Side-chain swaps in a minibinder against a NifU-like protein

The starting design is a helical minibinder of 72 residues that sits with its third and fourth helices against the target, a Puniceispirillum NifU-like protein involved in Fe-S cluster formation.

Target sequence: MDALYQKQILSLAHSARASTLDFTPAYTASCNNPVCGDRVTVSIAIKAEHISDINVAVKGCALCEAGAGLLLESARHEHLDRINALGTSLRAFLDTGNEDEKQPGDETSTQIQVFAPVKPISNRHKCVTLAFDAFDEAIGLFRADRDLVKSP

Starting binder sequence: MSLEEIIEIYKKNPEEAFELLIELAKNAKTEEEIRELQAKASFLELNFPDKYDAENFDRVHRVMVKRLDELD

Predicted starting complex, target first:
Amino acid sequence: MDALYQKQILSLAHSARASTLDFTPAYTASCNNPVCGDRVTVSIAIKAEHISDINVAVKGCALCEAGAGLLLESARHEHLDRINALGTSLRAFLDTGNEDEKQPGDETSTQIQVFAPVKPISNRHKCVTLAFDAFDEAIGLFRADRDLVKSP
Amino acid sequence: MSLEEIIEIYKKNPEEAFELLIELAKNAKTEEEIRELQAKASFLELNFPDKYDAENFDRVHRVMVKRLDELD
């Protein structure tokens, strides 16, 4: 049994559990996985299309918490498009397994590879990505507001 | 129940391990008890992929999340 994967996954899960909402969020969104009952809520503050602050709140399995932990640790001060791309890379990593030859460059982060043991467990893929789904919804609210304000 | 104990039960009889995890989750009194059970369930799921039983793991996770909601 490889204790390193368990330790790395639990470390990300602890990051998510330690997250507290200590700022006024501009946007908040929640996603559920009805198969296992997981729920993730993402709260963000945005400045100049960068994530100036982020909070995650999770009711779910350890893998759901770990996915939220990856989002939390990756998003702060990043451009929102970069986090959308990270979510896309995570989903591709889980679903296809070997994309290195099709995406030359530096796309695979060390933290995505922590989820390698999840690849054969297809029902847990959604748990790992759920926080990124909630993030994408929160960004959708930002983009809708931006578009609405421009449409008087 | 230790992680080593649930591993031994799971190797011998996965159905017994699933029912034990469900029973412990339903009787849990604190969120920390559920988080420990969730970690044990995820360990089994990740480290024995040749024994993977999607329906039973989904059921175990649903019970645990439901209990978290009840304790909230």

Helix 3 lies across the target's Leu63, Pro117 and Val118, while helix 4 runs along the target loops bearing Val35, Cys36, Gly60 and Cys61. All structures and binding outcomes here come from computational prediction, and none is measured. Each candidate is made from the best design so far and compared with it. Swaps always refer to binder residues.

1. Ser42Thr changes a helix 3 serine that only grazes the target's Ala62. For binding to the target, the swap is predicted to be beneficial, and it is carried forward. Thr42 packs against the target's Leu63, and binder Ala39 now meets the target's Leu10. The added methyl group probably fills a little space beside a hydrophobic surface.

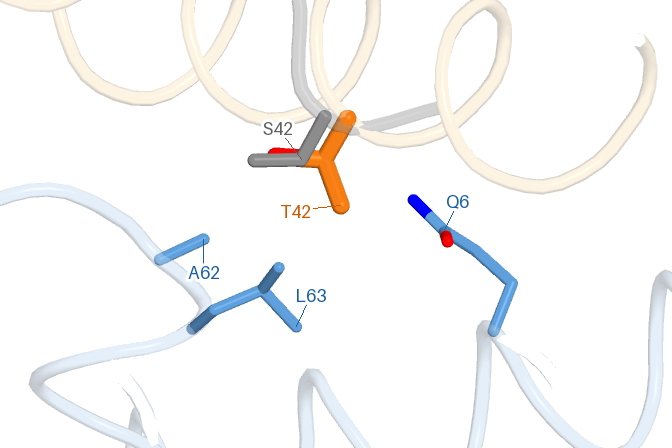
Ser42Thr near the target's Gln6, Ala62 and Leu63, with the old side chain gray, the new one orange and target residues blue. In every panel, a dashed line is a polar contact in that particular model; only those that persist from model to model count as bonds in the text.

2. His61Phe replaces a helix 4 histidine resting on the target's Cys61. Grafting it onto the best design so far loosens the modelled grip, so it is set aside. Phe61 keeps that contact and adds the target's Arg124, which leaves the decline unexplained.

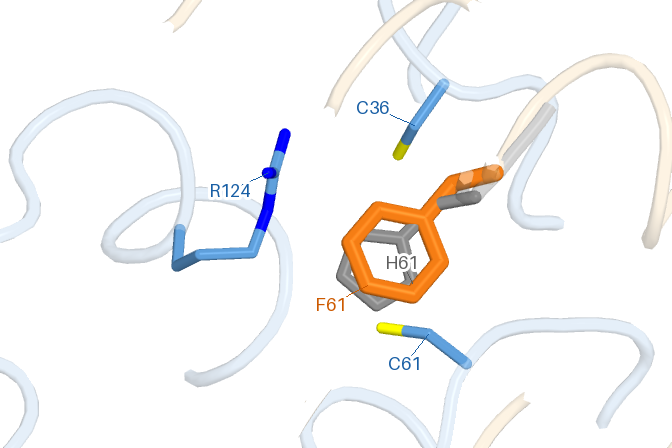
His61Phe beside the target's Cys36, Cys61 and Arg124.

3. Val65Met lengthens a helix 4 side chain that lies against the target's Lys59 and Gly60. The prediction suggests that this swap is strongly unfavorable to binding. Met65 retains only Lys59, and binder Glu45 and Arg62 lose their packing on the target's Ile121 and Val35, respectively. A long side chain may be hard to fit here without disturbing the rest of the interface.

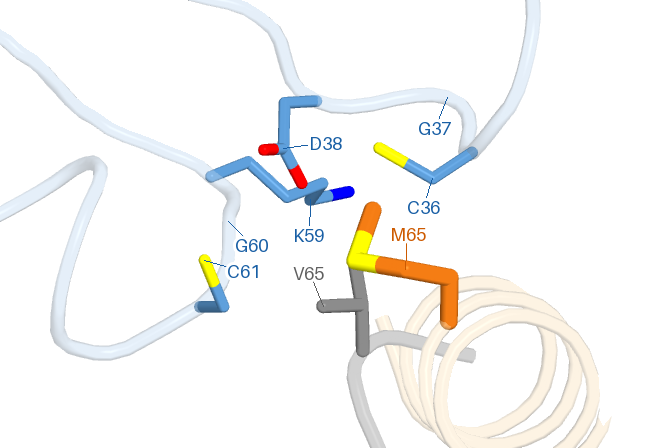
Val65Met among the target's Cys36, Gly37, Asp38, Lys59, Gly60 and Cys61.

4. Gln38Leu/Ala54Leu/Val65Met/Asp72Tyr alters four residues. On the target, Gln38 hydrogen-bonds to the Gly60 backbone, Ala54 touches Asn123, Val65 meets Lys59 and Gly60, and Asp72 forms a salt bridge with Lys59. With these swaps installed, the design is expected to be a far inferior binder. Leu38 trades the hydrogen bond for packing on the target's Cys61, Met65 adds Gly37, Leu54 hardly reaches Asn123, and Tyr72 finds no lasting partner. Val65Met is damaging by itself and could account for the drop, but the other effects cannot be separated.

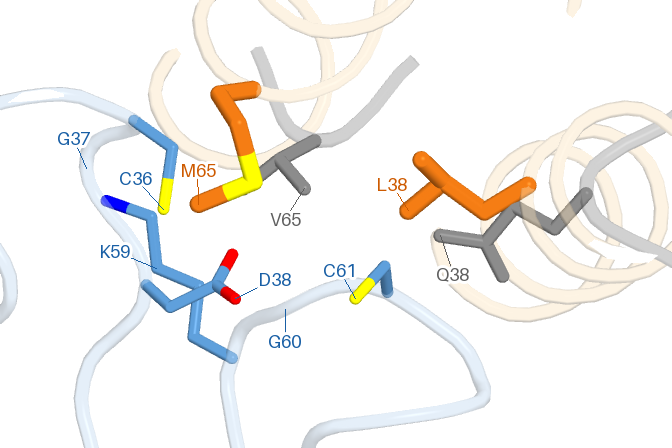
Val65Met and Gln38Leu with the target's Cys36 to Asp38 and Lys59 to Cys61.

5. Arg62Ala shortens a helix 4 arginine that covers the target's Val35 and Cys36 and hydrogen-bonds to the Val35 backbone. The computed effect on binding is detrimental. Ala62 touches only Cys36, so losing both interactions with Val35 is the likely cost.

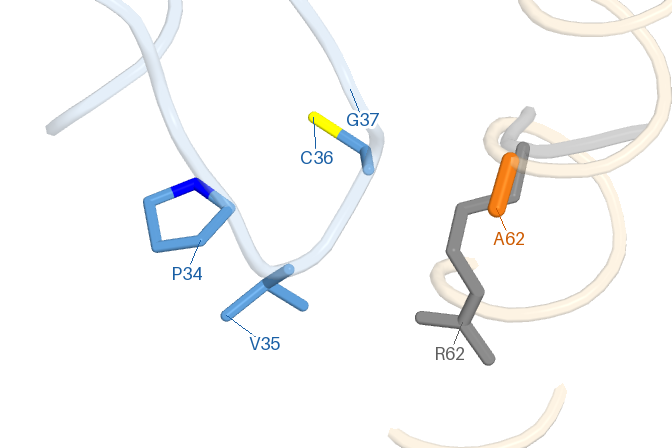
Arg62Ala beside the target's Pro34, Val35, Cys36 and Gly37.

6. Arg62Asn puts a small amide in place of the same arginine on the target's Val35 and Cys36. This swap loosens the predicted grip. Like alanine, asparagine keeps only the Cys36 contact. Polarity alone appears insufficient, probably because the hydrogen bond also needs arginine's reach.

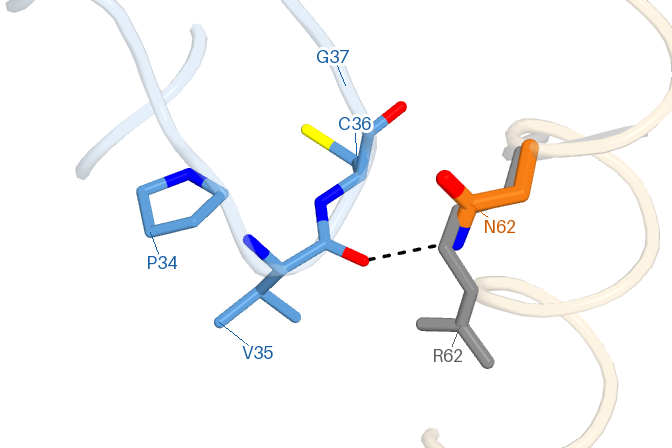
Arg62Asn next to the target loop from Pro34 to Gly37.

7. Ala39Leu/Glu45Asn/Leu46Ser/Val65Thr changes three positions in helix 3 and one in helix 4. On the target, Ala39 touches Leu10, Glu45 lies on Ile121 and forms a salt bridge with Arg124, Leu46 contacts Leu63, Pro117 and Val118, and Val65 meets Lys59 and Gly60. The set appears highly unfavorable to predicted binding, and the binder shifts on the target. Leu39 spreads onto Ile9, Ala62 and Leu63, but Asn45 loses the salt bridge and Thr65 has no stable contact. Ser46 keeps only Pro117, hydrogen-bonding to its backbone. The lost charge pair and hydrophobic packing plausibly outweigh the gains, though no single swap can be blamed.

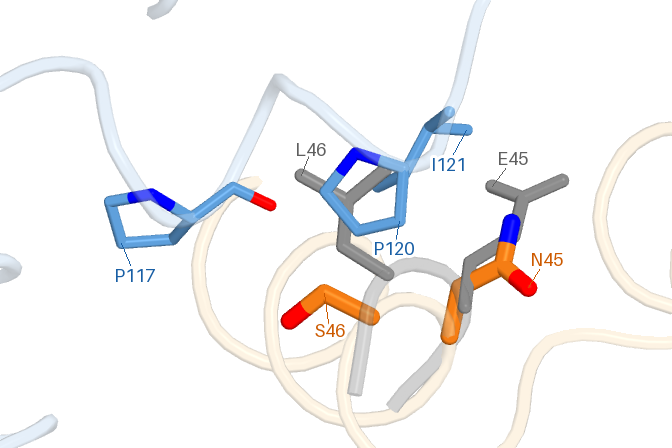
Leu46Ser and Glu45Asn near the target's Pro117, Pro120 and Ile121, with the old binder laid onto the new pose.

8. Arg35Glu reverses the charge of a helix 3 residue that forms a salt bridge with the target's Glu65 while lying against the like-charged Arg17. The resulting design is predicted to be a much poorer binder. Glu35 pairs with Arg17 but now brings a negative charge close to Glu65. Of the two possible salt bridges, the one to Glu65 seems more valuable.

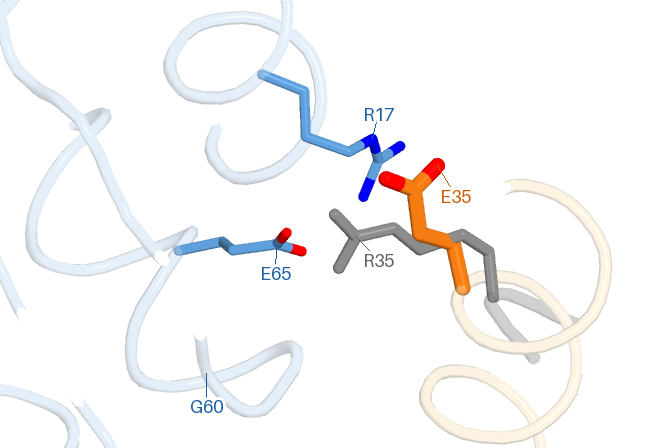
Arg35Glu with the target's Arg17, Gly60 and Glu65.

9. Val65Tyr puts an aromatic ring where valine meets the target's Lys59 and Gly60. In the model, it is very detrimental to binding. Tyr65 reaches the target's Cys36, Gly37, Asp38, Gly60 and Cys61, with a hydrogen bond to Asp38. However, binder Asp58 loses its packing on the target's Val35 and its salt bridge to Arg124. As with methionine, extra bulk may unsettle helix 4, even though the new side chain is well surrounded.

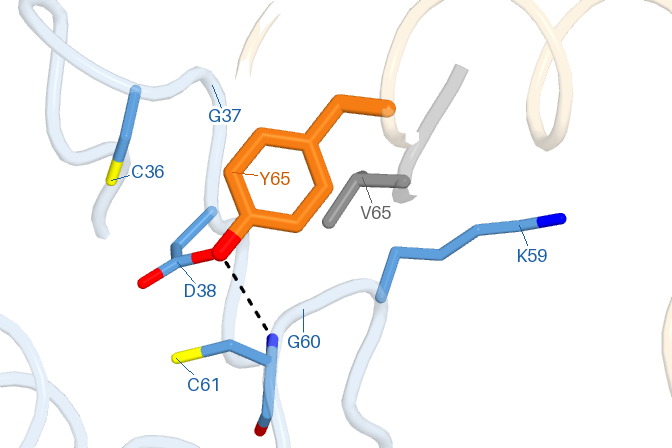
Val65Tyr among the target's Cys36 to Asp38 and Lys59 to Cys61.

10. Glu45Gln neutralizes the helix 3 glutamate that lies on the target's Ile121 and Arg124 and forms a salt bridge with the latter. Grafting it in greatly weakens the computed grip. Gln45 only brushes the target's Leu63, Ile121 and Arg124. Because the two side chains are nearly the same size, the negative charge is probably what matters.

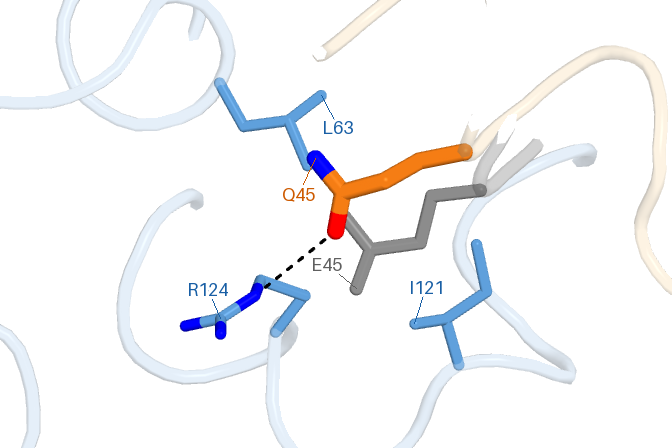
Glu45Gln beside the target's Leu63, Ile121 and Arg124.

11. Ala39Gly removes the methyl group with which helix 3 touches the target's Leu10. The swap seems unfavorable to modelled binding. Gly39 makes only faint contact with Leu10, and glycine's flexibility may also weaken the helix.

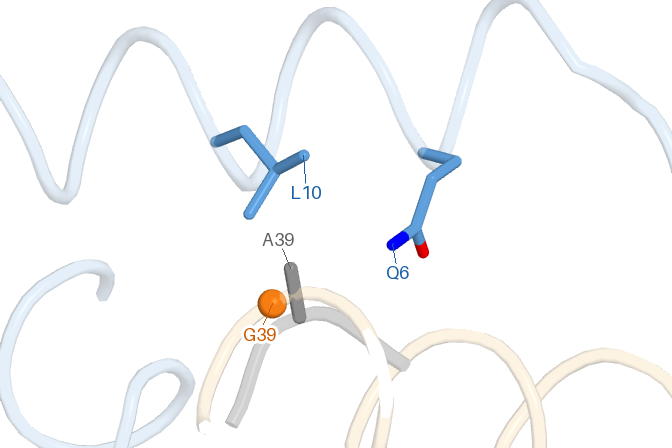
Ala39Gly near the target's Gln6 and Leu10.

12. Glu45Gln/Ala54Leu/Arg62Phe/Leu68Phe combines four swaps. On the target, Glu45 engages Ile121 and Arg124, Ala54 touches Asn123, Arg62 holds Val35 and Cys36, and Leu68 skims Lys59 and Gly60. With all four installed, the design is expected to bind far less well. Gln45 keeps its packing without the salt bridge, Leu54 adds Ile121, and Phe68 has no persistent contact. Phe62 lies on Cys36 and Gly37 but gives up Val35. The drop fits the separate results at positions 45 and 62, while the contributions of Leu54 and Phe68 remain unknown.

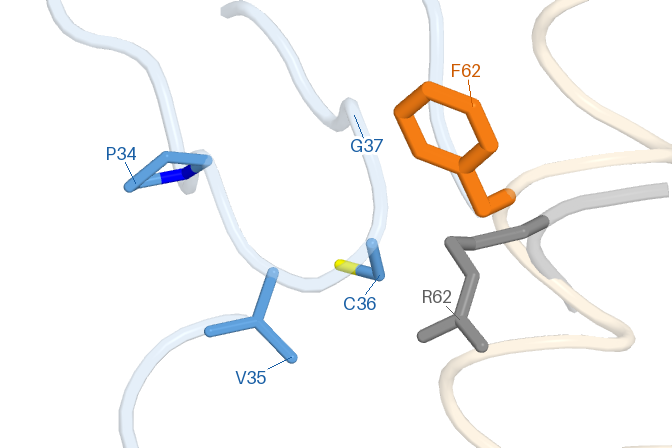
Arg62Phe beside the target's Pro34, Val35, Cys36 and Gly37.

13. Arg35Leu removes the charge from the residue that sits against the target's Arg17 and pairs with its Glu65. For predicted binding, this is highly detrimental. Leu35 still packs on Arg17, free of repulsion, but cannot pair with Glu65. Both replacements at this position lose that salt bridge, which supports its importance.

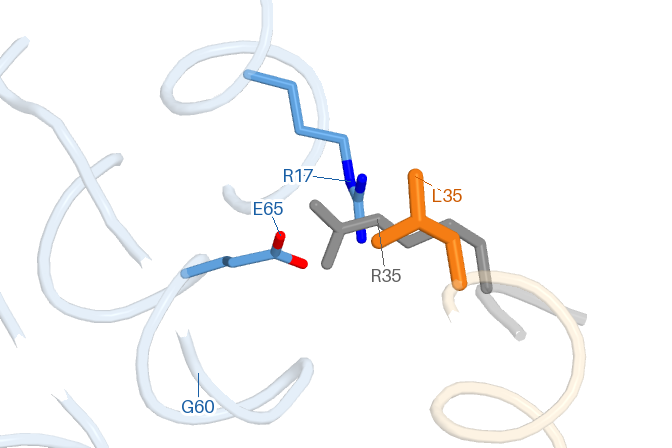
Arg35Leu with the target's Arg17, Gly60 and Glu65.

14. Leu46Gly deletes the helix 3 side chain lying on the target's Leu63, Pro117 and Val118. The swap sharply loosens the modelled grip. Gly46 only grazes the target's Ile121, and binder Phe43 and His61 lose their contacts with the target's Gln6 and Cys61, respectively. Leucine probably serves as a hydrophobic anchor that also keeps other residues in place.

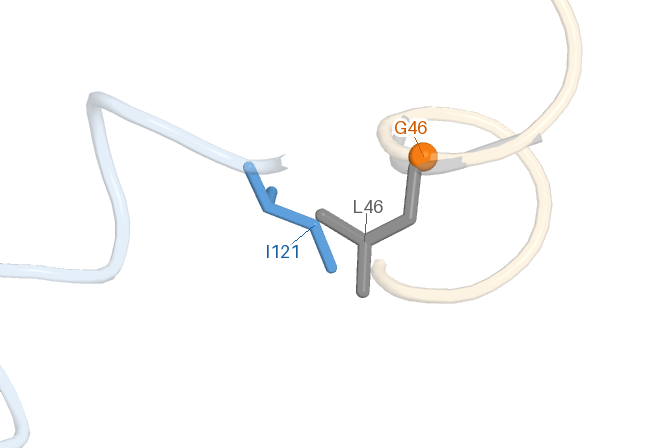
Leu46Gly near the target's Ile121, with the old binder laid onto the new pose.

15. Leu68Ala trims a helix 4 leucine in light contact with the target's Lys59 and Gly60. The computation indicates that it is unfavorable to binding. Ala68 just brushes Lys59, while binder Ala39 and Glu45 lose their packing on the target's Leu10 and Ile121, respectively. The small local change does not readily explain the result.

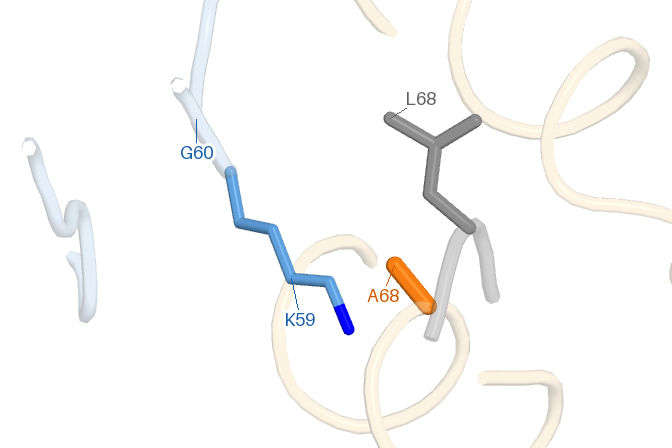
Leu68Ala beside the target's Lys59 and Gly60.

16. Tyr52Glu replaces a loop tyrosine that rests on the target's Ile121 and hydrogen-bonds to the backbone of its Asn123. With it installed, the design is predicted to be a far superior binder, and the swap joins Ser42Thr in the best design so far. Glu52 itself holds no lasting target contact. Instead, binder Pro49 meets the target's Ile121, Asp58 packs on Asn123, and His61 reaches Cys36. Removing the ring may let the loop and helix 4 settle better, although the contacts do not establish this.

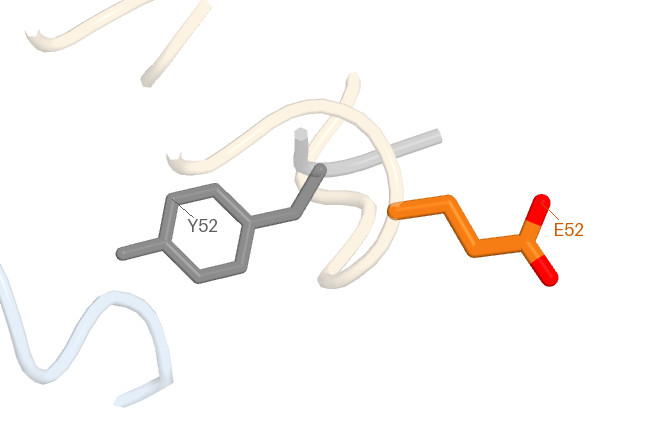
Tyr52Glu, with the old binder laid onto the new pose and no target residue close enough to be drawn.

17. Gln38Leu/His61Phe/Val65Asn/Asp72Ser changes four residues. On the target, Gln38 hydrogen-bonds to the Gly60 backbone, His61 contacts Cys36, Cys61 and Arg124, Val65 meets Lys59 and Gly60, and Asp72 pairs with Lys59. The set is computed to be beneficial for binding and is kept. Leu38 packs on Gly60 and Cys61, Phe61 preserves the histidine's contacts, and Ser72 gives up the salt bridge. Asn65 hydrogen-bonds to Asp38 and to the backbone of Cys36 and Gly37. A compact amide plausibly suits this polar site, but credit belongs to the set as a whole. His61Phe lowered predicted binding when tried alone in an earlier design, so it may depend on context or be offset by the others.

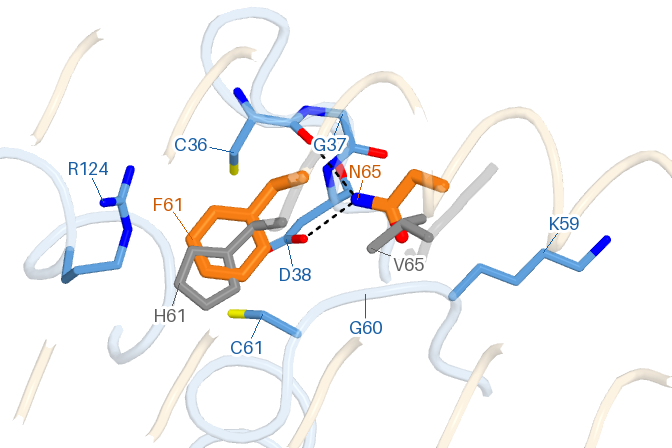
Val65Asn and His61Phe with the target's Cys36 to Asp38, Lys59 to Cys61, and Arg124.

The best design overall carries Gln38Leu/Ser42Thr/Tyr52Glu/His61Phe/Val65Asn/Asp72Ser. It is predicted to bind far better than the starting design, and its interface is modelled with confidence.

Final binder sequence: MSLEEIIEIYKKNPEEAFELLIELAKNAKTEEEIRELLAKATFLELNFPDKEDAENFDRVFRVMNKRLDELS

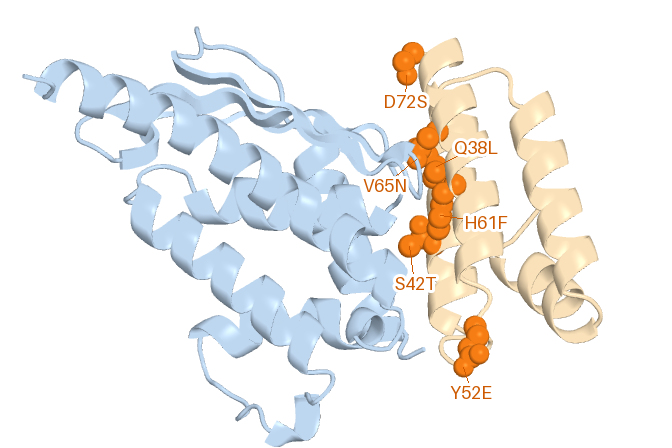
The whole final complex, with the target pale blue, the binder pale orange and side chains that differ from the start as orange spheres.

Against this target, the predictions favor a helix 3 with a hydrophobic center and charged flanks. Binder Leu46 covers the target's Leu63, Pro117 and Val118, supported by Thr42 on Leu63, and alanine is preferred to glycine at position 39. Position 35 calls for a positive side chain to meet the target's Glu65, and position 45 for a negative one to meet its Arg124.

In helix 4, the predictions favor a long hydrogen-bond donor, Arg62, that reaches the target's Val35 backbone, and they prefer leucine to alanine at position 68. Position 65 appears to need a compact side chain, with asparagine hydrogen-bonding to the target's Cys36 to Asp38, although Asn65 is supported only together with Leu38, Phe61 and Ser72. At loop position 52, glutamate is strongly preferred to tyrosine despite making no stable contact. The changes to avoid are removing either helix 3 salt bridge, stripping away Leu46, shortening Arg62, and placing methionine or tyrosine at position 65.